# Reading a nanobody interface on a DUF4296 protein

The target is a DUF4296 domain-containing protein from Saprospiraceae, and the sequence used may be just one domain of it. The site is helical, with nonpolar side chains set among charged ones. The binder is a 114-residue nanobody, numbered sequentially along its chain rather than by an antibody scheme.

Target sequence: MKNFYLFFLFFVIVISCNRDQKKVPIQEDMMVNVLTDLYFVEAYFESLSGNLKDSMIAVKKLEVLAKYGLTDSIFNEAGKYYSRNDKLMEQIENKVVEQVDKLIKVDSLKQKN

Starting nanobody: QVQLVESGGGLVQAEGSLRLSCLVSGDISRTYELGWYRQAPGKQREFVARIFFFGIIAYADSVRGRFTISKDNSKKTLYLQMGSLQPEDTAVYYCRLRSKRVYWGQGTQVTVSS

The predicted pose of the binder on its target:
């Protein structure tokens, strides 16, 4: 009676199914938060000009990604994933716009006090 | 108020190239996206290409590899470089800007002859 053989086969099958389900490089909620932070980085440096601005934005992008435990490679893969479907990308964009608008409103209320 | 003015359309032969420009003016604060859409005679307006503020670019499958979207923030200009043009690319091309609301340009005609 060798129960290890059957248990081993079950374990392998389960791993394969889970791997196929995890095809999203960055989950939607995290992607929205990452993009929201990147919006403010770009907006902060928008008034600057020249090559120094571009290099500072690039450095700050990597700092934002690192805050979420992400690499530039994973972020680019996520961009490709979400941009393959126009409706999916628009849903992400809508959530980012809404989140940015809420954060700007909160900031303006704090300035009154 | 945002204003979008497209230019660079015209008549071109198949396999030719064309570069569209969209000059953006007005209050462009909180711009989230710039893009190109097109409308062929008797069809609905369709997505072509866009740049989201973080630099992620998306293309429609029908233009991927042939068209390149780019922008020049210092000139407030969005570009669409169109290569390997086919008669099926014949359409009015529209610039689109998304902020808290969506703005459209007047469109520029692109005609690709066989």
């Amino acid at each position: 009676m060798k129960n290890f053989y059957l248990f081993f086969l079950f374990f392998v099958i389960v791993i394969s199914c889970n791997r196929d389900q995890k095809k999203v490089p960055i989950q939607e909620d995290m992607m929205v938060n990452v993009l929201t932070d990147l919006y403010f980085v770009e907006a902060y440096f928008e008034s600057l000009s020249g090559n120094l601005k571009d290099s500072m934005i690039a450095v700050k992008k990597l700092e934002v990604l690192a805050k979420y435990g992400l690499t530039d490679s994973i972020f680019n893969e996520a961009g490709k994933y979400y941009s393959r479907n126009d409706k999916l990308m628009e849903q992400i964009e809508n959530k980012v716009v809404e989140q940015v608008d809420k954060l700007i409103k909160v900031d303006s209320l704090k300035q009154k006090n | 108020q945002v204003q979008l003015v497209e230019s660079g359309g015209g008549l071109v032969q198949a396999e030719g190239s064309l570069r569209l420009s969209c000059l953006v003016s007005g209050d462009i604060s909180r711009t989230y996206e710039l893009g190109w859409y097109r409308q062929a005679p008797g069809k609905q307006r369709e997505f072509v290409a866009r740049i989201f503020f973080f630099g992620i670019i998306a293309y429609a499958d029908s233009v991927r590899g042939r068209f390149t979207i780019s922008k020049d923030n210092s000139k407030k200009t969005l570009y669409l470089q169109m290569g390997s043009l086919q008669p099926e690319d014949t359409a009015v091309y529209y610039c689109r800007l998304r902020s808290k609301r969506v703005y459209w340009g007047q469109g520029t005609q692109v005609t690709v002859s066989s």

Nothing here was measured: the structures and all effects on binding are computed. Each design is made from, and compared with, the best one so far, which I call the reference. Mutations are always in the binder.

## The CDR loops across the helical face

The first design is T31I/F54V/I56F. Binder T31 in CDR1 only grazes target Y39, while in CDR2, F54 rests on target L38 and I56 on G79. Following these mutations, the binder is predicted to bind more tightly, and all three are carried forward. I31 still only grazes Y39, V54 meets target L35 and L38, and F56 spreads over M31, F75, G79 and M89. Broader nonpolar burial is a plausible reason, though no single mutation can be credited.

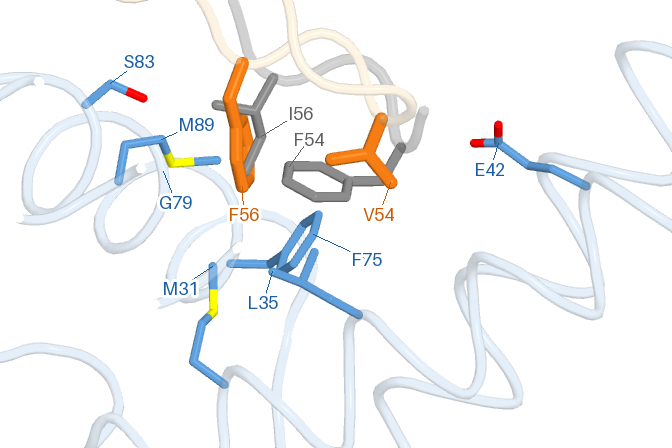
I56F and F54V near target M31, L35, F75, G79 and M89, with old side chains in gray, new ones in orange and target residues in blue. Dashes in these pictures mark polar contacts in a single prediction; the text counts only contacts that most of the models share.

Next is Y32R/E33K in CDR1. Binder Y32 lies against target Y39, V97 and V100, and E33 sits close to the like charge of target E93. Swap these in and the modelled binder ends up far weaker. It has no reliable placement, so there are no new contacts to read. Lysine looks like a natural partner for E93, but replacing a ring with a charge on a nonpolar patch may cost much more.

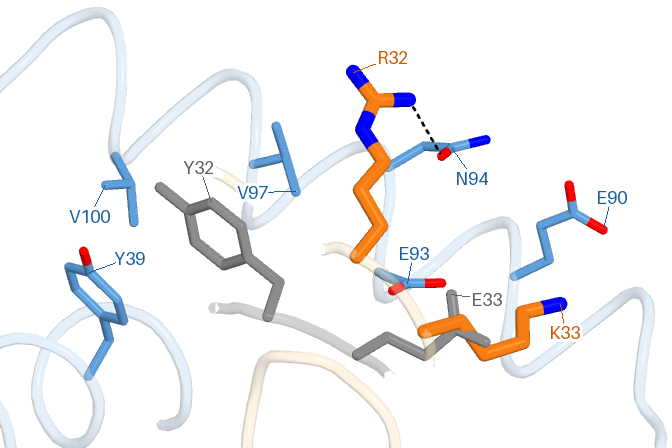
Y32R and E33K with target Y39, E93, V97 and V100.

R30P/R98N/S99V changes CDR1 and CDR3. In the reference, binder R30 leans on target Y39 and I104, R98 hydrogen-bonds to N94, and S99 brushes V97. If these mutations are engineered in, the target is expected to find the binder a far looser partner. Again the placement is uncertain. Losing either arginine, or constraining CDR1 with proline, could be responsible.

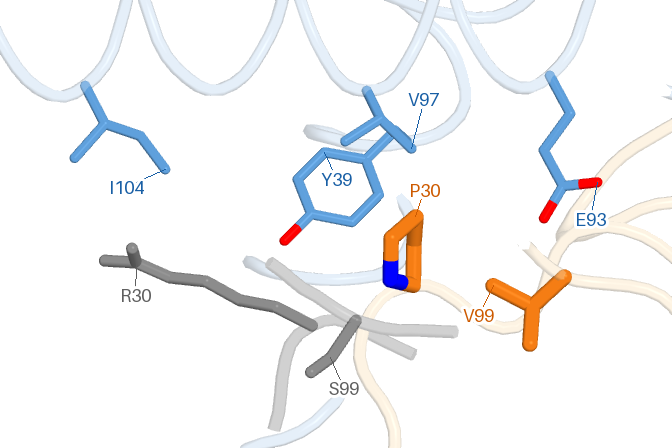
R30P and S99V with target Y39, E93, V97 and I104.

## Binder position 53 and the patch around target L38

F53R replaces a CDR2 ring that sits on target L35, L38 and Y39. With F53R, the binder is predicted to rank below the reference. R53 keeps Y39 and forms a salt bridge with target E46, and binder R96 gains one with E93. However, position 53 leaves both leucines, and binder V54 and F56 lose target L35 and M89, respectively. The salt bridges apparently do not repay the lost nonpolar contact.

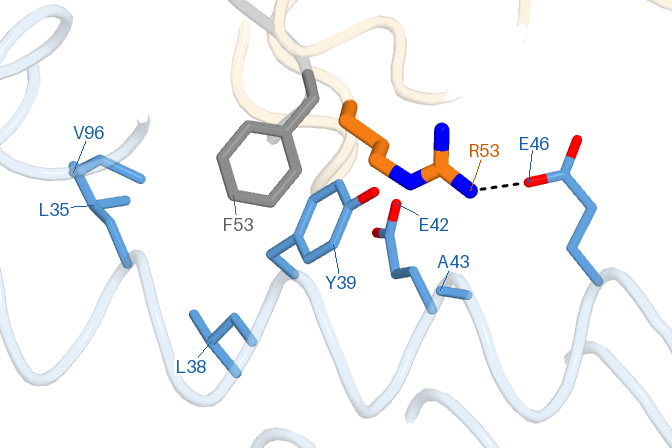
F53R with target L35, L38, Y39 and E46.

F53P removes the same ring from target L35, L38 and Y39. Following F53P, the binder is predicted to hold the target more tightly, and this becomes the reference. The pose shifts: P53 touches target L38, Y39 and E42, while binder F47 and R50 engage S83 and F52 reaches G79. Proline is compact and nonpolar and restricts the backbone, so it may let CDR2 settle into a better fit. Because the binder moves, the gain need not be local.

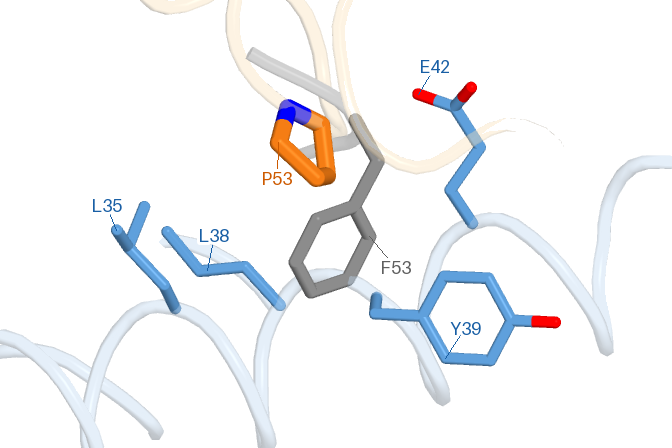
F53P with target L35, L38, Y39 and E42, the old binder laid onto the new pose.

## Binder position 32 and the surrounding interface

Now take Y32L/E33A/V54A. Binder Y32 covers target Y39, V96, V97 and V100, and E33 still adjoins E93. V54 nestles among target L38, V41, E42, I57 and K61, its backbone hydrogen-bonded to E42. Swap in all three and the modelled binder ends up about as strong as the reference, which stays.

L32 touches target E93 and V96, A33 hardly reaches E93, and A54 retains only L38 and the backbone bond. Binder Y37, F47 and R50 pick up target D86 as contacts with S83 are lost. Relief of charge repulsion may be offsetting the reduced packing.

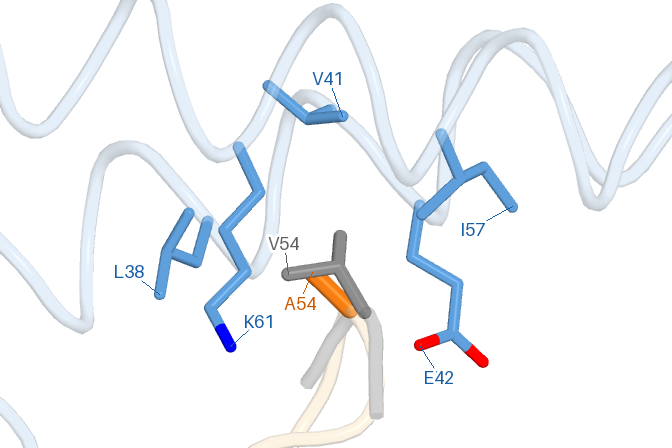
V54A with target L38, V41, E42, I57 and K61.

Y32L/K100Q again replaces the tyrosine on target Y39 and the nearby valines, along with a CDR3 lysine that only skims V97 and D101. If this pair is engineered in, the target is expected to find a tighter partner, and both mutations are kept. L32 fits against target Y39, E93 and V96, while Q100 rests on V97 and hydrogen-bonds to D101. Glutamine may suit this spot better than a loosely engaged lysine, but neither mutation is tried alone.

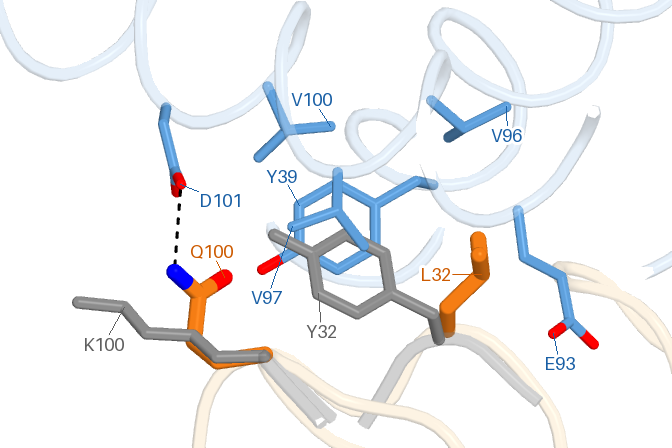
Y32L and K100Q with target Y39, E93, V96, V97 and D101.

L32A trims the leucine that now touches target Y39, E93 and V96. With L32A, the binder is predicted to rank far below the reference. Alanine makes only glancing contact with Y39 and V97. Since tyrosine and leucine both work here, the position seems to need enough hydrophobic bulk to reach the target.

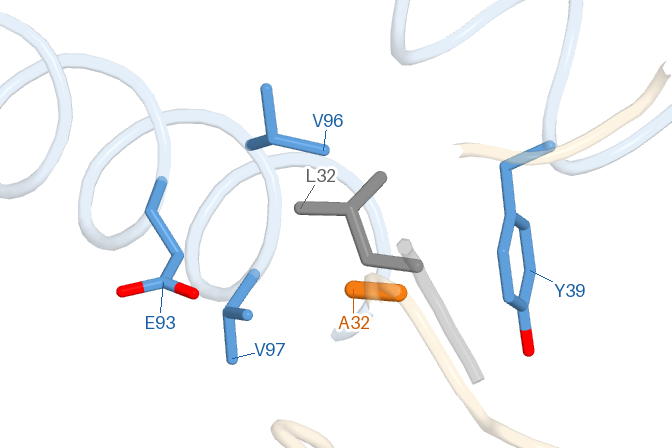
L32A with target Y39, E93, V96 and V97.

## CDR2 beside target G79 and S83

In E33A/A58L/S99A, binder E33 starts beside target E93, A58 lightly touches G79, K80 and S83, and S99 brushes V97. Following these mutations, predicted binding is about as tight as before, so the reference stands. L58 lies on target G79, S83 and M89, while both new alanines make little contact. Binder Y37 and F47 gain target D86, but R50 loses its hydrogen bond to S83 and F52 leaves G79. It looks like an even trade.

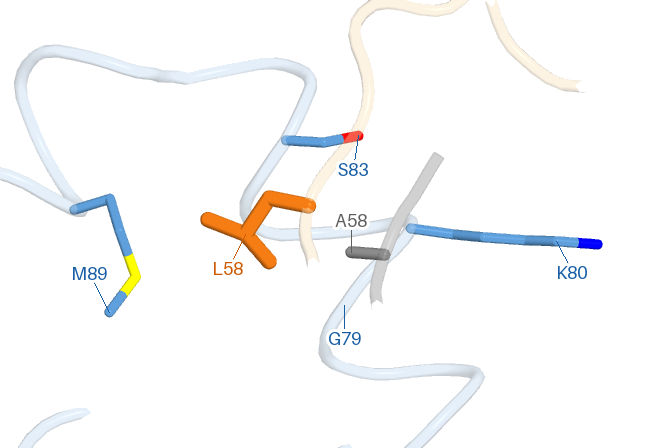
A58L with target G79, K80, S83 and M89.

A58L alone enlarges that alanine at the edge of target G79, K80 and S83. Swap it in and the modelled binder ends up weaker. L58 settles on G79, but binder F52 loses that contact and F56 loses target L38 and D72. The larger side chain may gain its contact by unseating its aromatic neighbours.

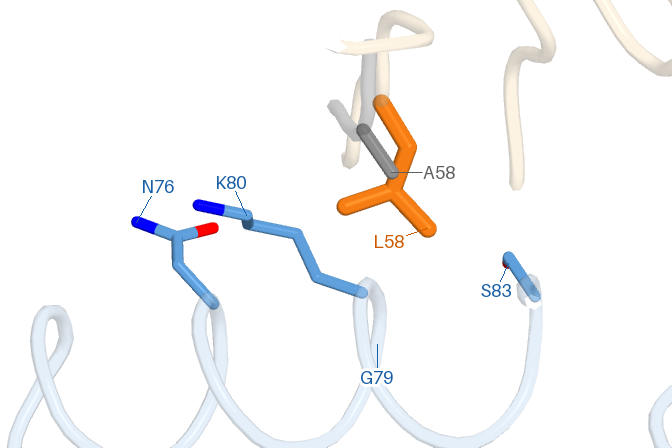
A58L with target N76, G79, K80 and S83.

I57K/A58L also replaces binder I57, which only grazes target N76. If both are engineered in, the target is expected to find the binder a looser partner. K57 makes no lasting contact, and L58 touches G79 and S83. Binder F52 again loses G79, while F56 gains it and gives up target L38 and K61. The lysine offers no apparent rescue.

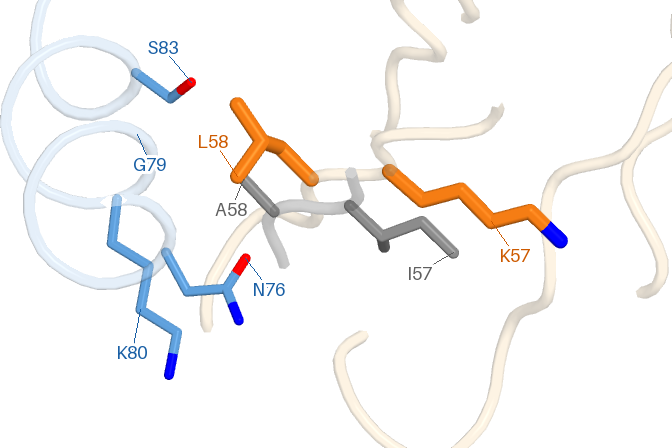
I57K and A58L with target N76, G79, K80 and S83.

S29F/A58L/S99A combines the same change near target G79 with mutations at binder S29, which has no consistent target contact, and S99, which brushes V97. With this set, the binder is predicted to rank below the reference. F29 finds nothing to hold, A99 stays marginal, and L58 sits on G79 as binder F52 and F56 again lose contacts. The result probably reflects A58L.

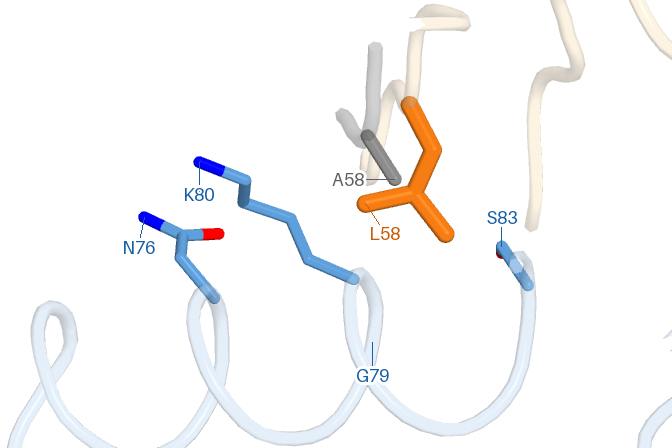
A58L in the S29F/A58L/S99A design, with target N76, G79, K80 and S83.

F52W enlarges the CDR2 ring lying on target L35, G79 and M89. Following F52W, the binder is predicted to bind less tightly. W52 keeps L35 and M89 and extends to E93 and V96, but binder L32 loses both of those and E33 loses E93. Tryptophan appears to take over surface that CDR1 already covers.

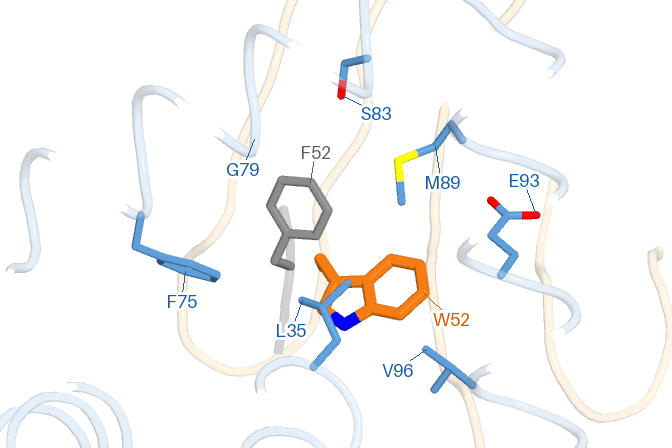
F52W with target L35, G79, M89, E93 and V96.

E33A/A58L removes the acid beside target E93 and enlarges the alanine near G79 and S83. Swap in the pair and the modelled binder ends up roughly level with the reference, so neither is kept. A33 hardly meets E93, L58 reaches G79, S83 and M89, and binder Y37 and F47 engage target D86. Compared with A58L alone, E33A recovers the predicted loss, perhaps by relieving repulsion. The match with E33A/A58L/S99A also suggests that S99A matters little.

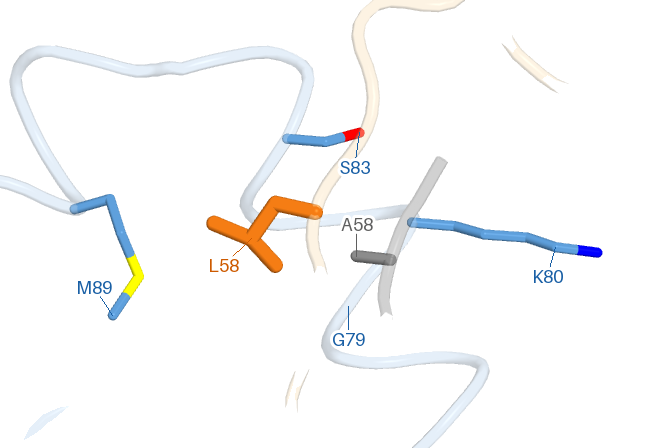
A58L in the E33A/A58L design, with target G79, K80, S83 and M89.

G55N/I57K/A58L changes binder G55, which has no regular target contact, plus I57 near target N76 and A58 near G79. If these are engineered in, the target is expected to find an essentially unchanged partner, and the reference stays. N55 just reaches target E42, K57 holds nothing steadily, and L58 rests on G79. G55N seems to offset the deficit of I57K/A58L, but the contacts do not explain how.

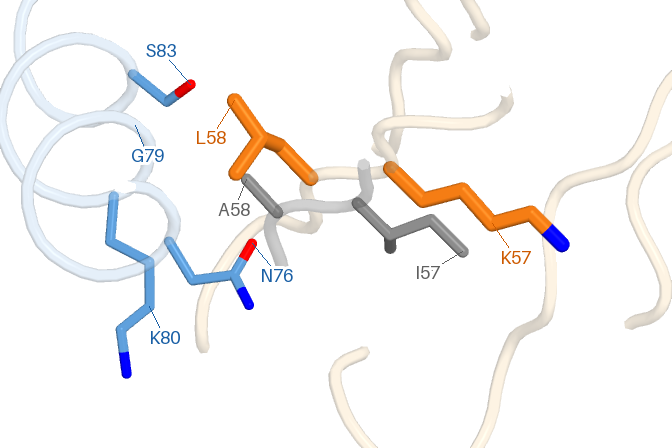
I57K and A58L with target N76, G79, K80 and S83.

## Binder positions 32, 33 and 56

L32I/E33Y/F56A touches both CDR1 and CDR2. Binder L32 contacts target Y39, E93 and V96, E33 adjoins E93, and F56 sits among L38, K61, L65, D72 and F75. With these mutations, the binder is predicted to rank far below the reference. I32 still covers Y39 and V96 and adds V97, and Y33 meets target L35, M89 and E93, but A56 retains only F75. The space vacated by F56 is the likeliest cause, though that mutation is not isolated.

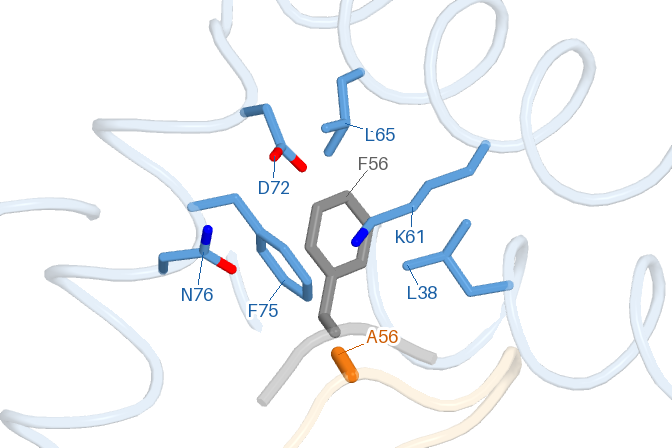
F56A with target L38, K61, L65, D72 and F75.

## The interface as a whole

The best design overall is T31I/Y32L/F53P/F54V/I56F/K100Q. It is predicted to bind far better than the starting nanobody, with a confidently modelled interface.

Final nanobody: QVQLVESGGGLVQAEGSLRLSCLVSGDISRILELGWYRQAPGKQREFVARIFPVGFIAYADSVRGRFTISKDNSKKTLYLQMGSLQPEDTAVYYCRLRSQRVYWGQGTQVTVSS

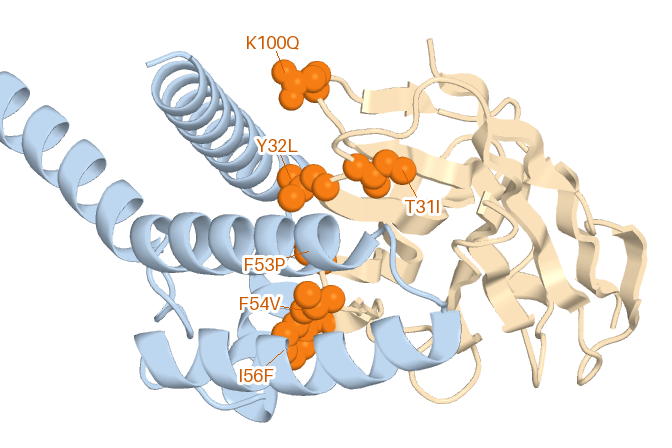
The final complex, with the target in pale blue, the binder in pale orange and side chains that differ from the start as orange spheres.

The predictions favor a closely fitted nonpolar core. In CDR2, that means phenylalanine at 52 over target L35, G79 and M89, proline at 53 against L38 and Y39, and phenylalanine at 56 toward L65 and F75. Valine at 54 fits between L38 and I57, with its backbone bonded to E42. In CDR1, position 32 needs a substantial hydrophobic side chain, such as leucine, on target Y39 and V96.

Around that core, the favored design uses complementary polar groups. Binder R30 and Q100 engage target D101, R96 and R98 pair with E93, and R50 hydrogen-bonds to S83. From the framework, binder D61 pairs with target K80 and R84, and K71 with E42. Most of these are not tested individually. Binder E33 remains a like-charge mismatch, though its removal never yields a predicted gain over the reference in the combinations tried.

The predictions argue against alanine at 32, arginine at 53, tryptophan at 52, and leucine at 58 without a compensating change. Less certainly, they also discourage shrinking F56, putting positive charges at 32 and 33 together, or replacing R30 and R98. On this target, a larger side chain can displace its neighbours, so check what they lose before valuing its new contacts.